# Tuning a minibinder against heme oxygenase

The target is heme oxygenase from Alphaproteobacteria.

Target sequence: MLRHGLRTAHDALDASVSRFDLTDIDGTIAFLRLQEAALARCPISEASTATAAAIADLTARARADLHRRGVSCLRMDTPDLSRLHPLALDYVIGGSRLGAEVLQRRWADGPAAELGIGDGYMSAPRYIEIWRDFCASAAEIPGDTALGHRICGNVSELFALFETAADRSFEETQAYV

Starting binder sequence: MKKSVLYEIYELLMEAFKAAKGLKKEDIDEYKKKKKEYKERAKEIAKESGELDDEDVDAIFNFFFDDAIEKIKKQ

In silico complex, binder last:
């Protein structure tokens, strides 16, 4: 049941992020803005050491990429995400790196990559250990428990953060047209 | 809402990892066989969606499973 709810949350996030075309310069910049905004607002004090370091690294890379282009970071409210279970951050951050393999392939063939736009973020370590360690830990947690429900709810809250950042970035891109 | 193909592939990765749990270095061939079986299922999902190609699935699965195989060899 909650896995079906998490499926719905995944569907919504994918639809929201898929609006950004990484084979296009403006799409790449808008994607970097959403990543910086969401990552900067992740509650790293709740994260495992490895995940906190990955969040900090990815945020810094996106921020530097935007600075090199003269593009400002998004302005958005910071949600209260205190007391998230560490495994929820592991899921969201680790899972995003698996999807990033696909996105990096698309970016690499496009004009943004030719111009070095996004190099910092797109060249980041893959951080495979986060996803691997999550899978090992999660195999011992039945999804049909209070703990499983809490983790899934926390994942959905983090997805909502990324969706909000995506909406803000998309809106600002449309405003320039 | 359009169904996320990446979520279905992540579910398959979780299922494959759970099925491989407890395998040891002498079981590496069985582990590689499970990787192949789950990767082929993921490629069918990607093909039905049209959103990911075989190379996308290969990148995801090779990245995840090849690291796991190397760690098993070192144990």

Nothing here is measured in a lab: every structure is predicted, and every effect is judged by a computed score.

## Step 1

Q: With the starting binder as the reference, what do S4→N and E51→R in loops and E8→Q in helix 1 do together?

A: They are predicted to be harmful. In the reference, binder S4 sits against target H10, D11 and D14, E8 grazes target R7, and the backbone of E51 hydrogen-bonds to target R106. The mutant cannot be placed on the target with confidence, so no individual mutation can be blamed. The reference stays.

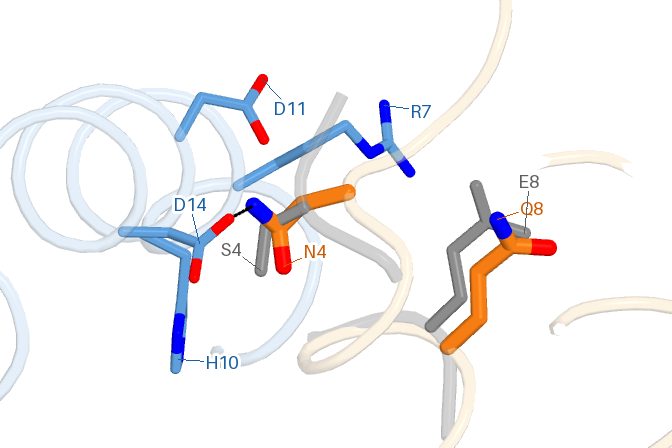
S4→N and E8→Q near target R7, H10, D11 and D14, with old side chains gray, new ones orange and target residues blue. In every panel, a dashed line is a polar contact in that particular model; the discussion ignores those that don't recur across predictions.

## Step 2

Q: How does the binder fare with E11→Y in helix 1, K21→R in the following loop and F64→V in helix 3?

A: The set is predicted to be tolerated, with no real gain. Binder Y11 replaces a salt bridge to target R3 with a hydrogen bond and packing. R21 rests on target A139, whereas lysine paired with E140, and V64 touches target W131 instead of I128. The new contacts may simply offset the old. The reference is unchanged.

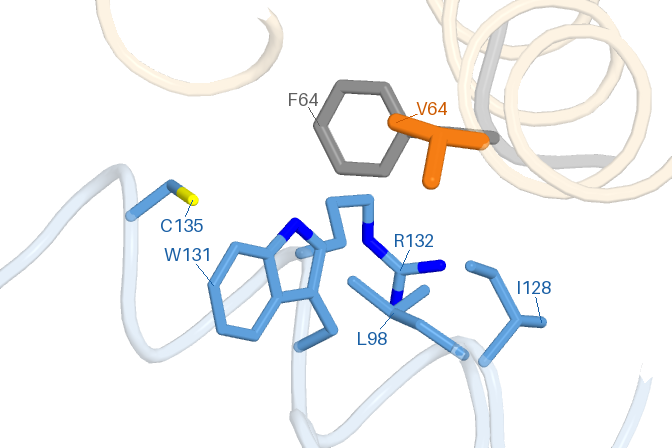
F64→V beside target L98, I128, W131, R132 and C135.

## Step 3

Q: What is the effect of F63→L, in helix 3?

A: This mutation is predicted to stabilize the complex. Leucine lies against target R126 and I128, just as phenylalanine did, so a smaller hydrophobic side chain may fit this spot more comfortably. Elsewhere, binder E11 gains a salt bridge to target R7 and M14 loses touch with target C135. The mutant becomes the reference.

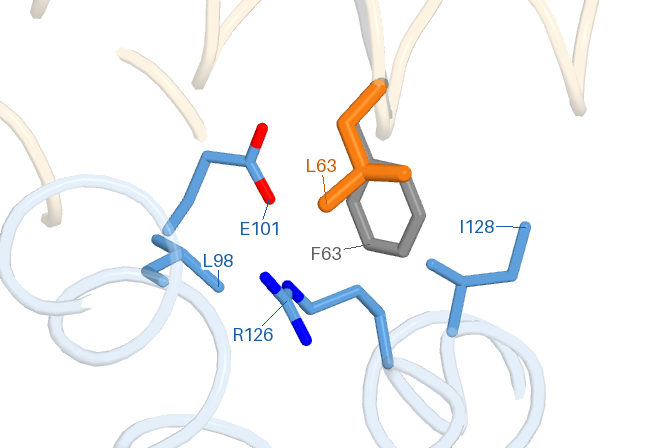
F63→L with target L98, E101, R126 and I128.

## Step 4

Q: What happens with two tryptophans, M14→W in helix 1 and L63→W in helix 3?

A: The pair is inferior by the score. Binder W14 leaves target W131, where methionine packed, for target M1, C135, A138 and A139. W63 keeps target R126 and I128 while spreading onto R97, L98 and E101. Touching more surface need not mean fitting better, and either ring may be too bulky. Neither is kept.

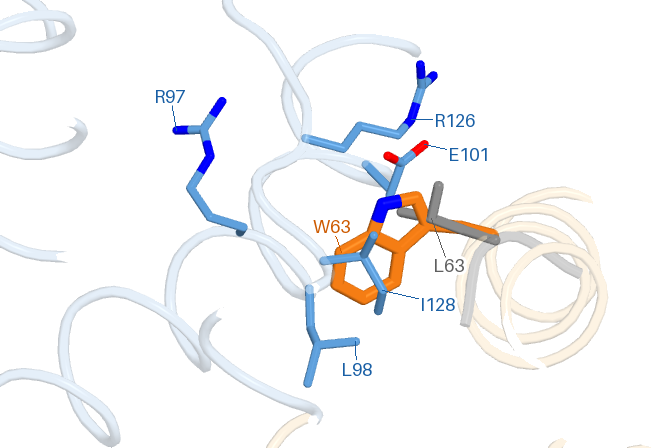
L63→W among target R97, L98, E101, R126 and I128.

## Step 5

Q: How do Y10→K and F17→Y, both in helix 1, affect the complex?

A: They are predicted to be highly advantageous. Binder Y10 lay against target H10, G95 and L98. Lysine hydrogen-bonds to H10, retains G95 and L98, and reaches W131, which suggests that a flexible hydrocarbon stem with a polar tip suits this site. Y17 adds target W131 to phenylalanine's partners, R132 and C135. Nearby, binder M14 regains target C135 and S4 gains a hydrogen bond to target D14. The credit cannot be divided, and both mutations enter the reference.

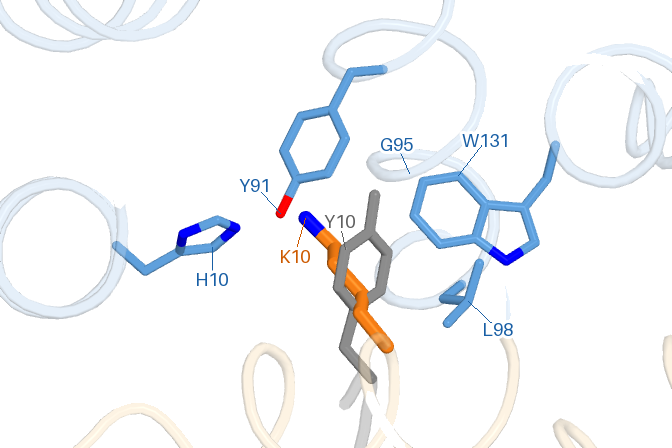
Y10→K with target H10, Y91, G95, L98 and W131.

## Step 6

Q: What follows from replacing two glutamates, with E11→A in helix 1 and E55→K in helix 3?

A: The change is predicted to be harmless but brings no benefit. Binder A11 still touches target R3, though without a salt bridge. K55 only brushes target R105, with which glutamate paired. These ion pairs appear dispensable, perhaps because water competes well for their charges. The reference stands.

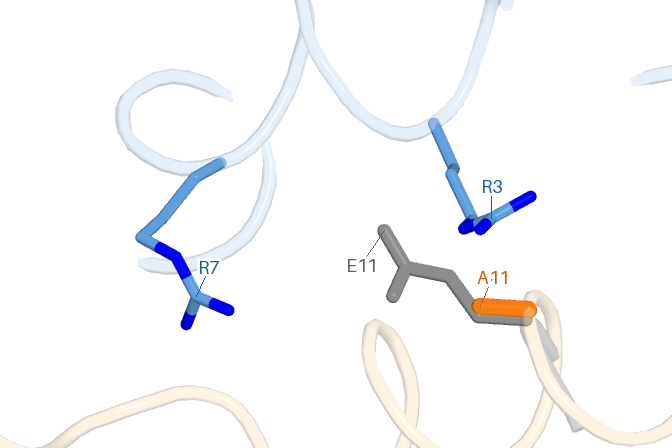
E11→A near target R3 and R7.

## Step 7

Q: What about E11→L and L13→F in helix 1, together with K21→S in the loop?

A: This combination is predicted to destabilize the complex. Like alanine before it, binder L11 keeps the packing on target R3 without the salt bridge. Position 21 has no lasting contact before or after. F13 extends from target L98 to W131, while binder K10 loses its hydrogen bond to target H10, gaining one to the backbone of G95, and M14 slips off target C135. Crowding by the ring is a plausible but unproven cause. All three are dropped.

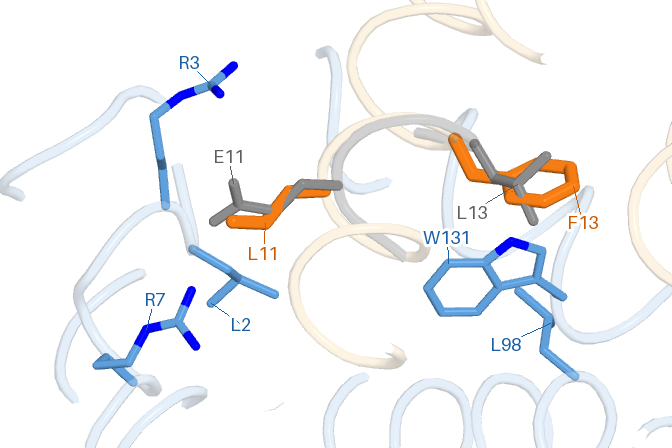
E11→L and L13→F with target L2, R3, R7, L98 and W131.

## Step 8

Q: How does the design respond to L6→M and Y17→W in helix 1, plus D56→E in helix 3?

A: It is superior by the score. Binder M6 adds target L98 to leucine's contact with G99. W17 shifts from target W131 and R132 onto A136 and A139, keeping C135; such small residues may leave room for a broad ring. E56 retains target V102 and the salt bridge to R106, but gives up the one to R105. Any of the three could drive the gain, and all join the reference.

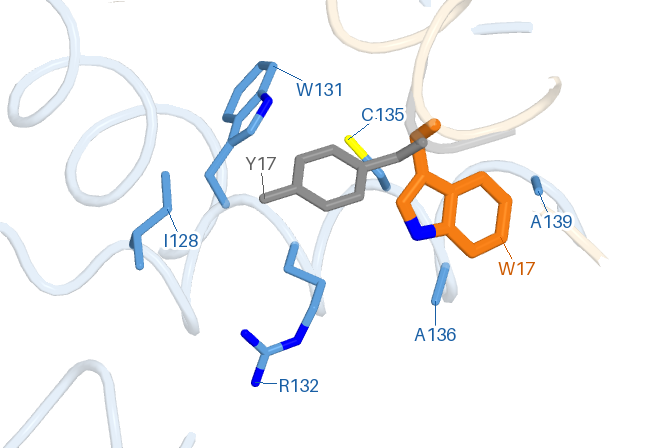
Y17→W beside target I128, W131, R132, C135, A136 and A139.

## Step 9

Q: What does M14→F, in helix 1, do on its own?

A: It is predicted to be severely damaging. Binder M14 nestles against target W131 and C135, whereas phenylalanine touches C135 and A139 and abandons W131, as tryptophan did in step 4. The likely lesson is that a slender, flexible chain reaches a spot that a rigid ring cannot. The reference keeps methionine.

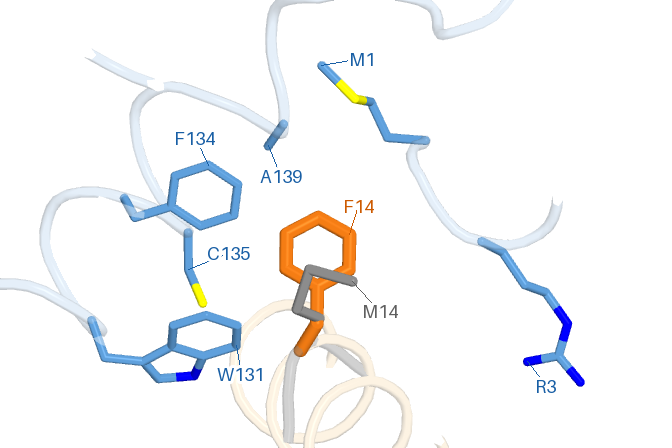
M14→F with target M1, R3, W131, F134, C135 and A139.

## Step 10

Q: What is the result of E56→Q and D67→S, both in helix 3?

A: Together they are predicted to destabilize the complex greatly. Binder Q56 loses target V102 and the salt bridge to R106, settling against E101 and R105. S67 holds only a hydrogen bond to target R132, where aspartate formed a salt bridge and packed against I128 and R132. Binder E51 also loses its backbone bond to target R106. At least one of the two acids probably anchors this helix, so the reference retains both.

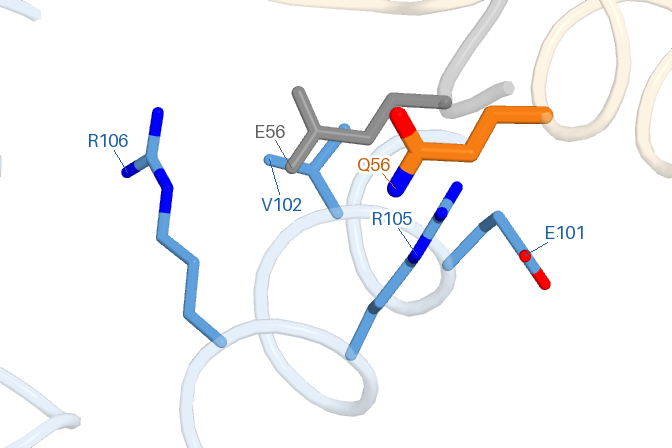
E56→Q near target E101, V102, R105 and R106.

## Step 11

Q: How do E8→D in helix 1 and E40→K in helix 2 turn out?

A: The pair is predicted to be helpful. Binder D8 forms a salt bridge to target R7, as E8 does in the reference, and position 40 makes no stable contact with the target in either form. The contacts do not explain the gain. Both mutations are carried into the reference.

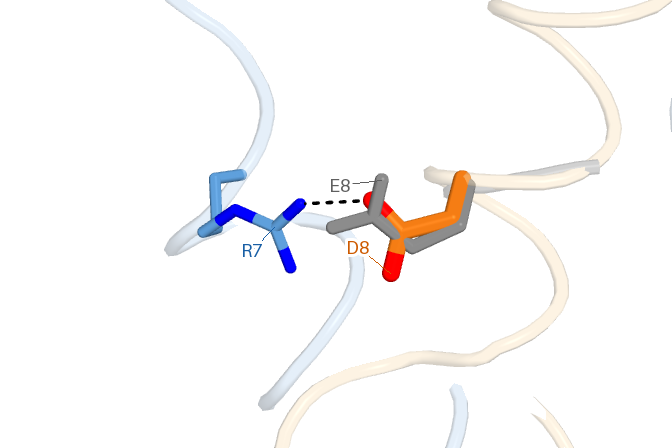
E8→D next to target R7.

## Step 12

Q: What comes of Y7→F and M14→Q, both in helix 1?

A: The mutant is far inferior by the score. Binder F7 preserves tyrosine's packing against target L6, R7 and H10 and adds R3. Q14 touches target C135 but loses W131. Glutamine is about as long as methionine, yet its polar amide may be a poor match for this nonpolar patch. That reading fits step 9, although the loss of the tyrosine hydroxyl could also matter. The reference stays.

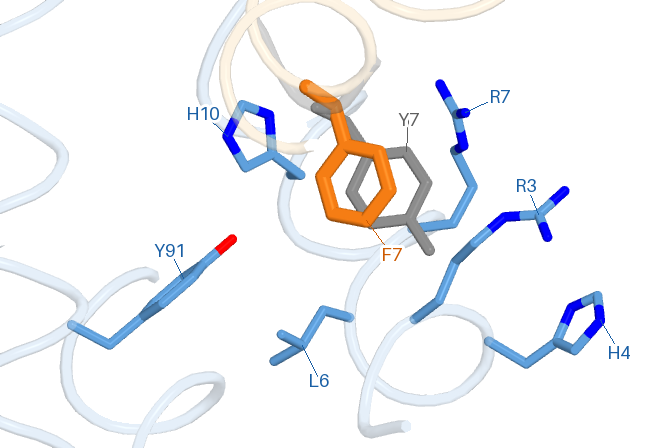
Y7→F among target R3, H4, L6, R7, H10 and Y91.

## Step 13

Q: What does E55→K, in helix 3, do alone in the current reference?

A: The charge reversal is predicted to be tolerated, leaving the design about level. Neither side chain holds a lasting contact with the target, so charge here seems to matter little, in line with step 6. The mutation is not adopted.

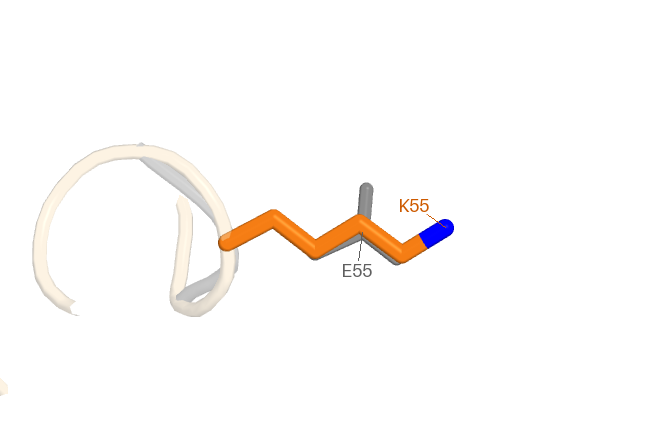
E55→K, with no target residue near enough to draw.

## Step 14

Q: What is the combined effect of W17→Y in helix 1, E51→Q in a loop and K71→Q in helix 3?

A: The trio is predicted to be harmless, with no advantage. Binder Y17 returns to target W131 and R132, keeping C135 but leaving A136 and A139. Q51 retains the backbone bond to target R106 and removes a like charge near D14. Q71 still lies against target R132, now without a like charge. Either these repulsions are minor or their relief is offset by the ring swap. The reference is unchanged.

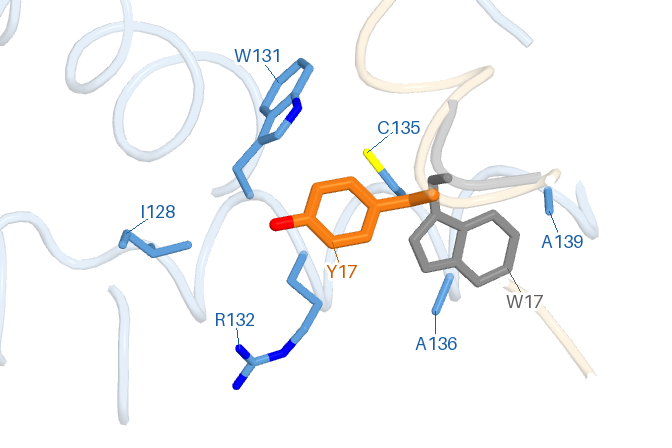
W17→Y beside target I128, W131, R132, C135, A136 and A139.

## Step 15

Q: How does the binder do with S4→H in the first loop and M14→L in helix 1?

A: These mutations are predicted to be very harmful. Binder H4 keeps the backbone bond to target D11 and reaches A15, but loses serine's hydrogen bond to D14 and its contact with H10. L14 touches target C135 and misses W131, like every other replacement for this methionine. Being hydrophobic may not be enough there, though the histidine could share the blame. Both are discarded.

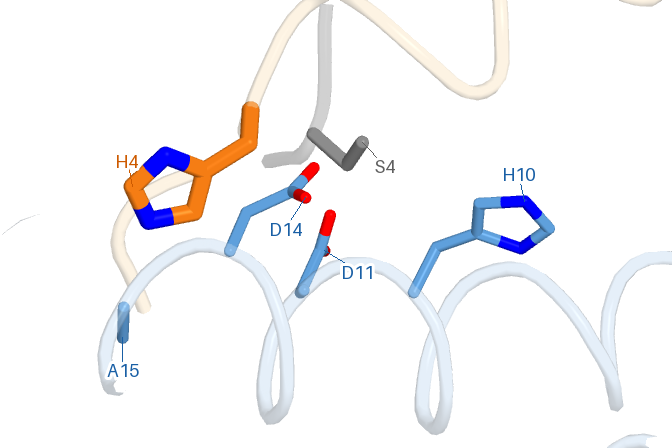
S4→H with target H10, D11, D14 and A15.

## Step 16

Q: What do M1→E at the binder's N-terminus and D8→L in helix 1 do?

A: They are predicted to destabilize the complex sharply. Binder M1 rested on target D11 and A12, and D8 paired with target R7; neither new residue keeps a lasting contact. Glutamate may be repelled by target D11, and leucine cannot form a salt bridge. Their effects cannot be separated, and the reference stays.

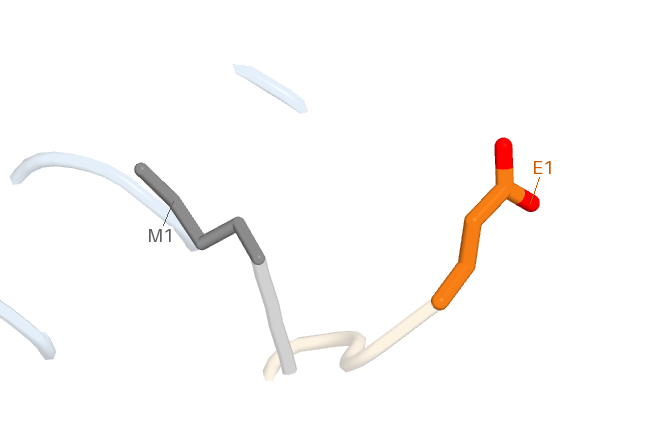
M1→E, with the old binder overlaid on the new pose and no target residue near enough to draw.

## The best design and what the target wants

The best design is the reference from step 11, far superior to the start by the score, with a confidently predicted interface. It carries L6→M, E8→D, Y10→K, F17→W, E40→K, D56→E and F63→L.

Final binder sequence: MKKSVMYDIKELLMEAWKAAKGLKKEDIDEYKKKKKEYKKRAKEIAKESGELDDEEVDAIFNLFFDDAIEKIKKQ

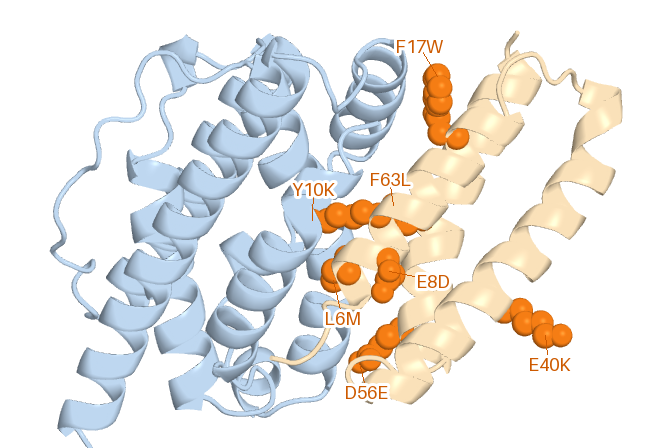
The final complex, with the target pale blue, the binder pale orange and side chains that differ from the start as orange spheres.

The predictions favor flexible side chains where helix 1 meets target W131. The clearest case is binder M14, against W131 and C135, alongside K10, whose tip bonds to target H10. They also favor an aromatic residue at binder position 17 over target C135, and a modest hydrophobe such as leucine at 63 against target R126 and I128. Binder M6 and L13 cover target L98, and Y7 rests on target L6, R7 and H10.

Around this core, the favored pattern places acids at binder positions 8, 56 and 67, facing target R7, R106 and R132, and keeps M1 and a small S4 beside target D11. Most of these preferences come from grouped mutations and remain tentative. Charge at binder positions 11, 21, 51, 55 and 71 seems less important.

The predictions argue against replacing binder M14, adding bulk at 4, 13 or 63, neutralizing 56 and 67 together, or giving up the contacts at 1 and 8 together.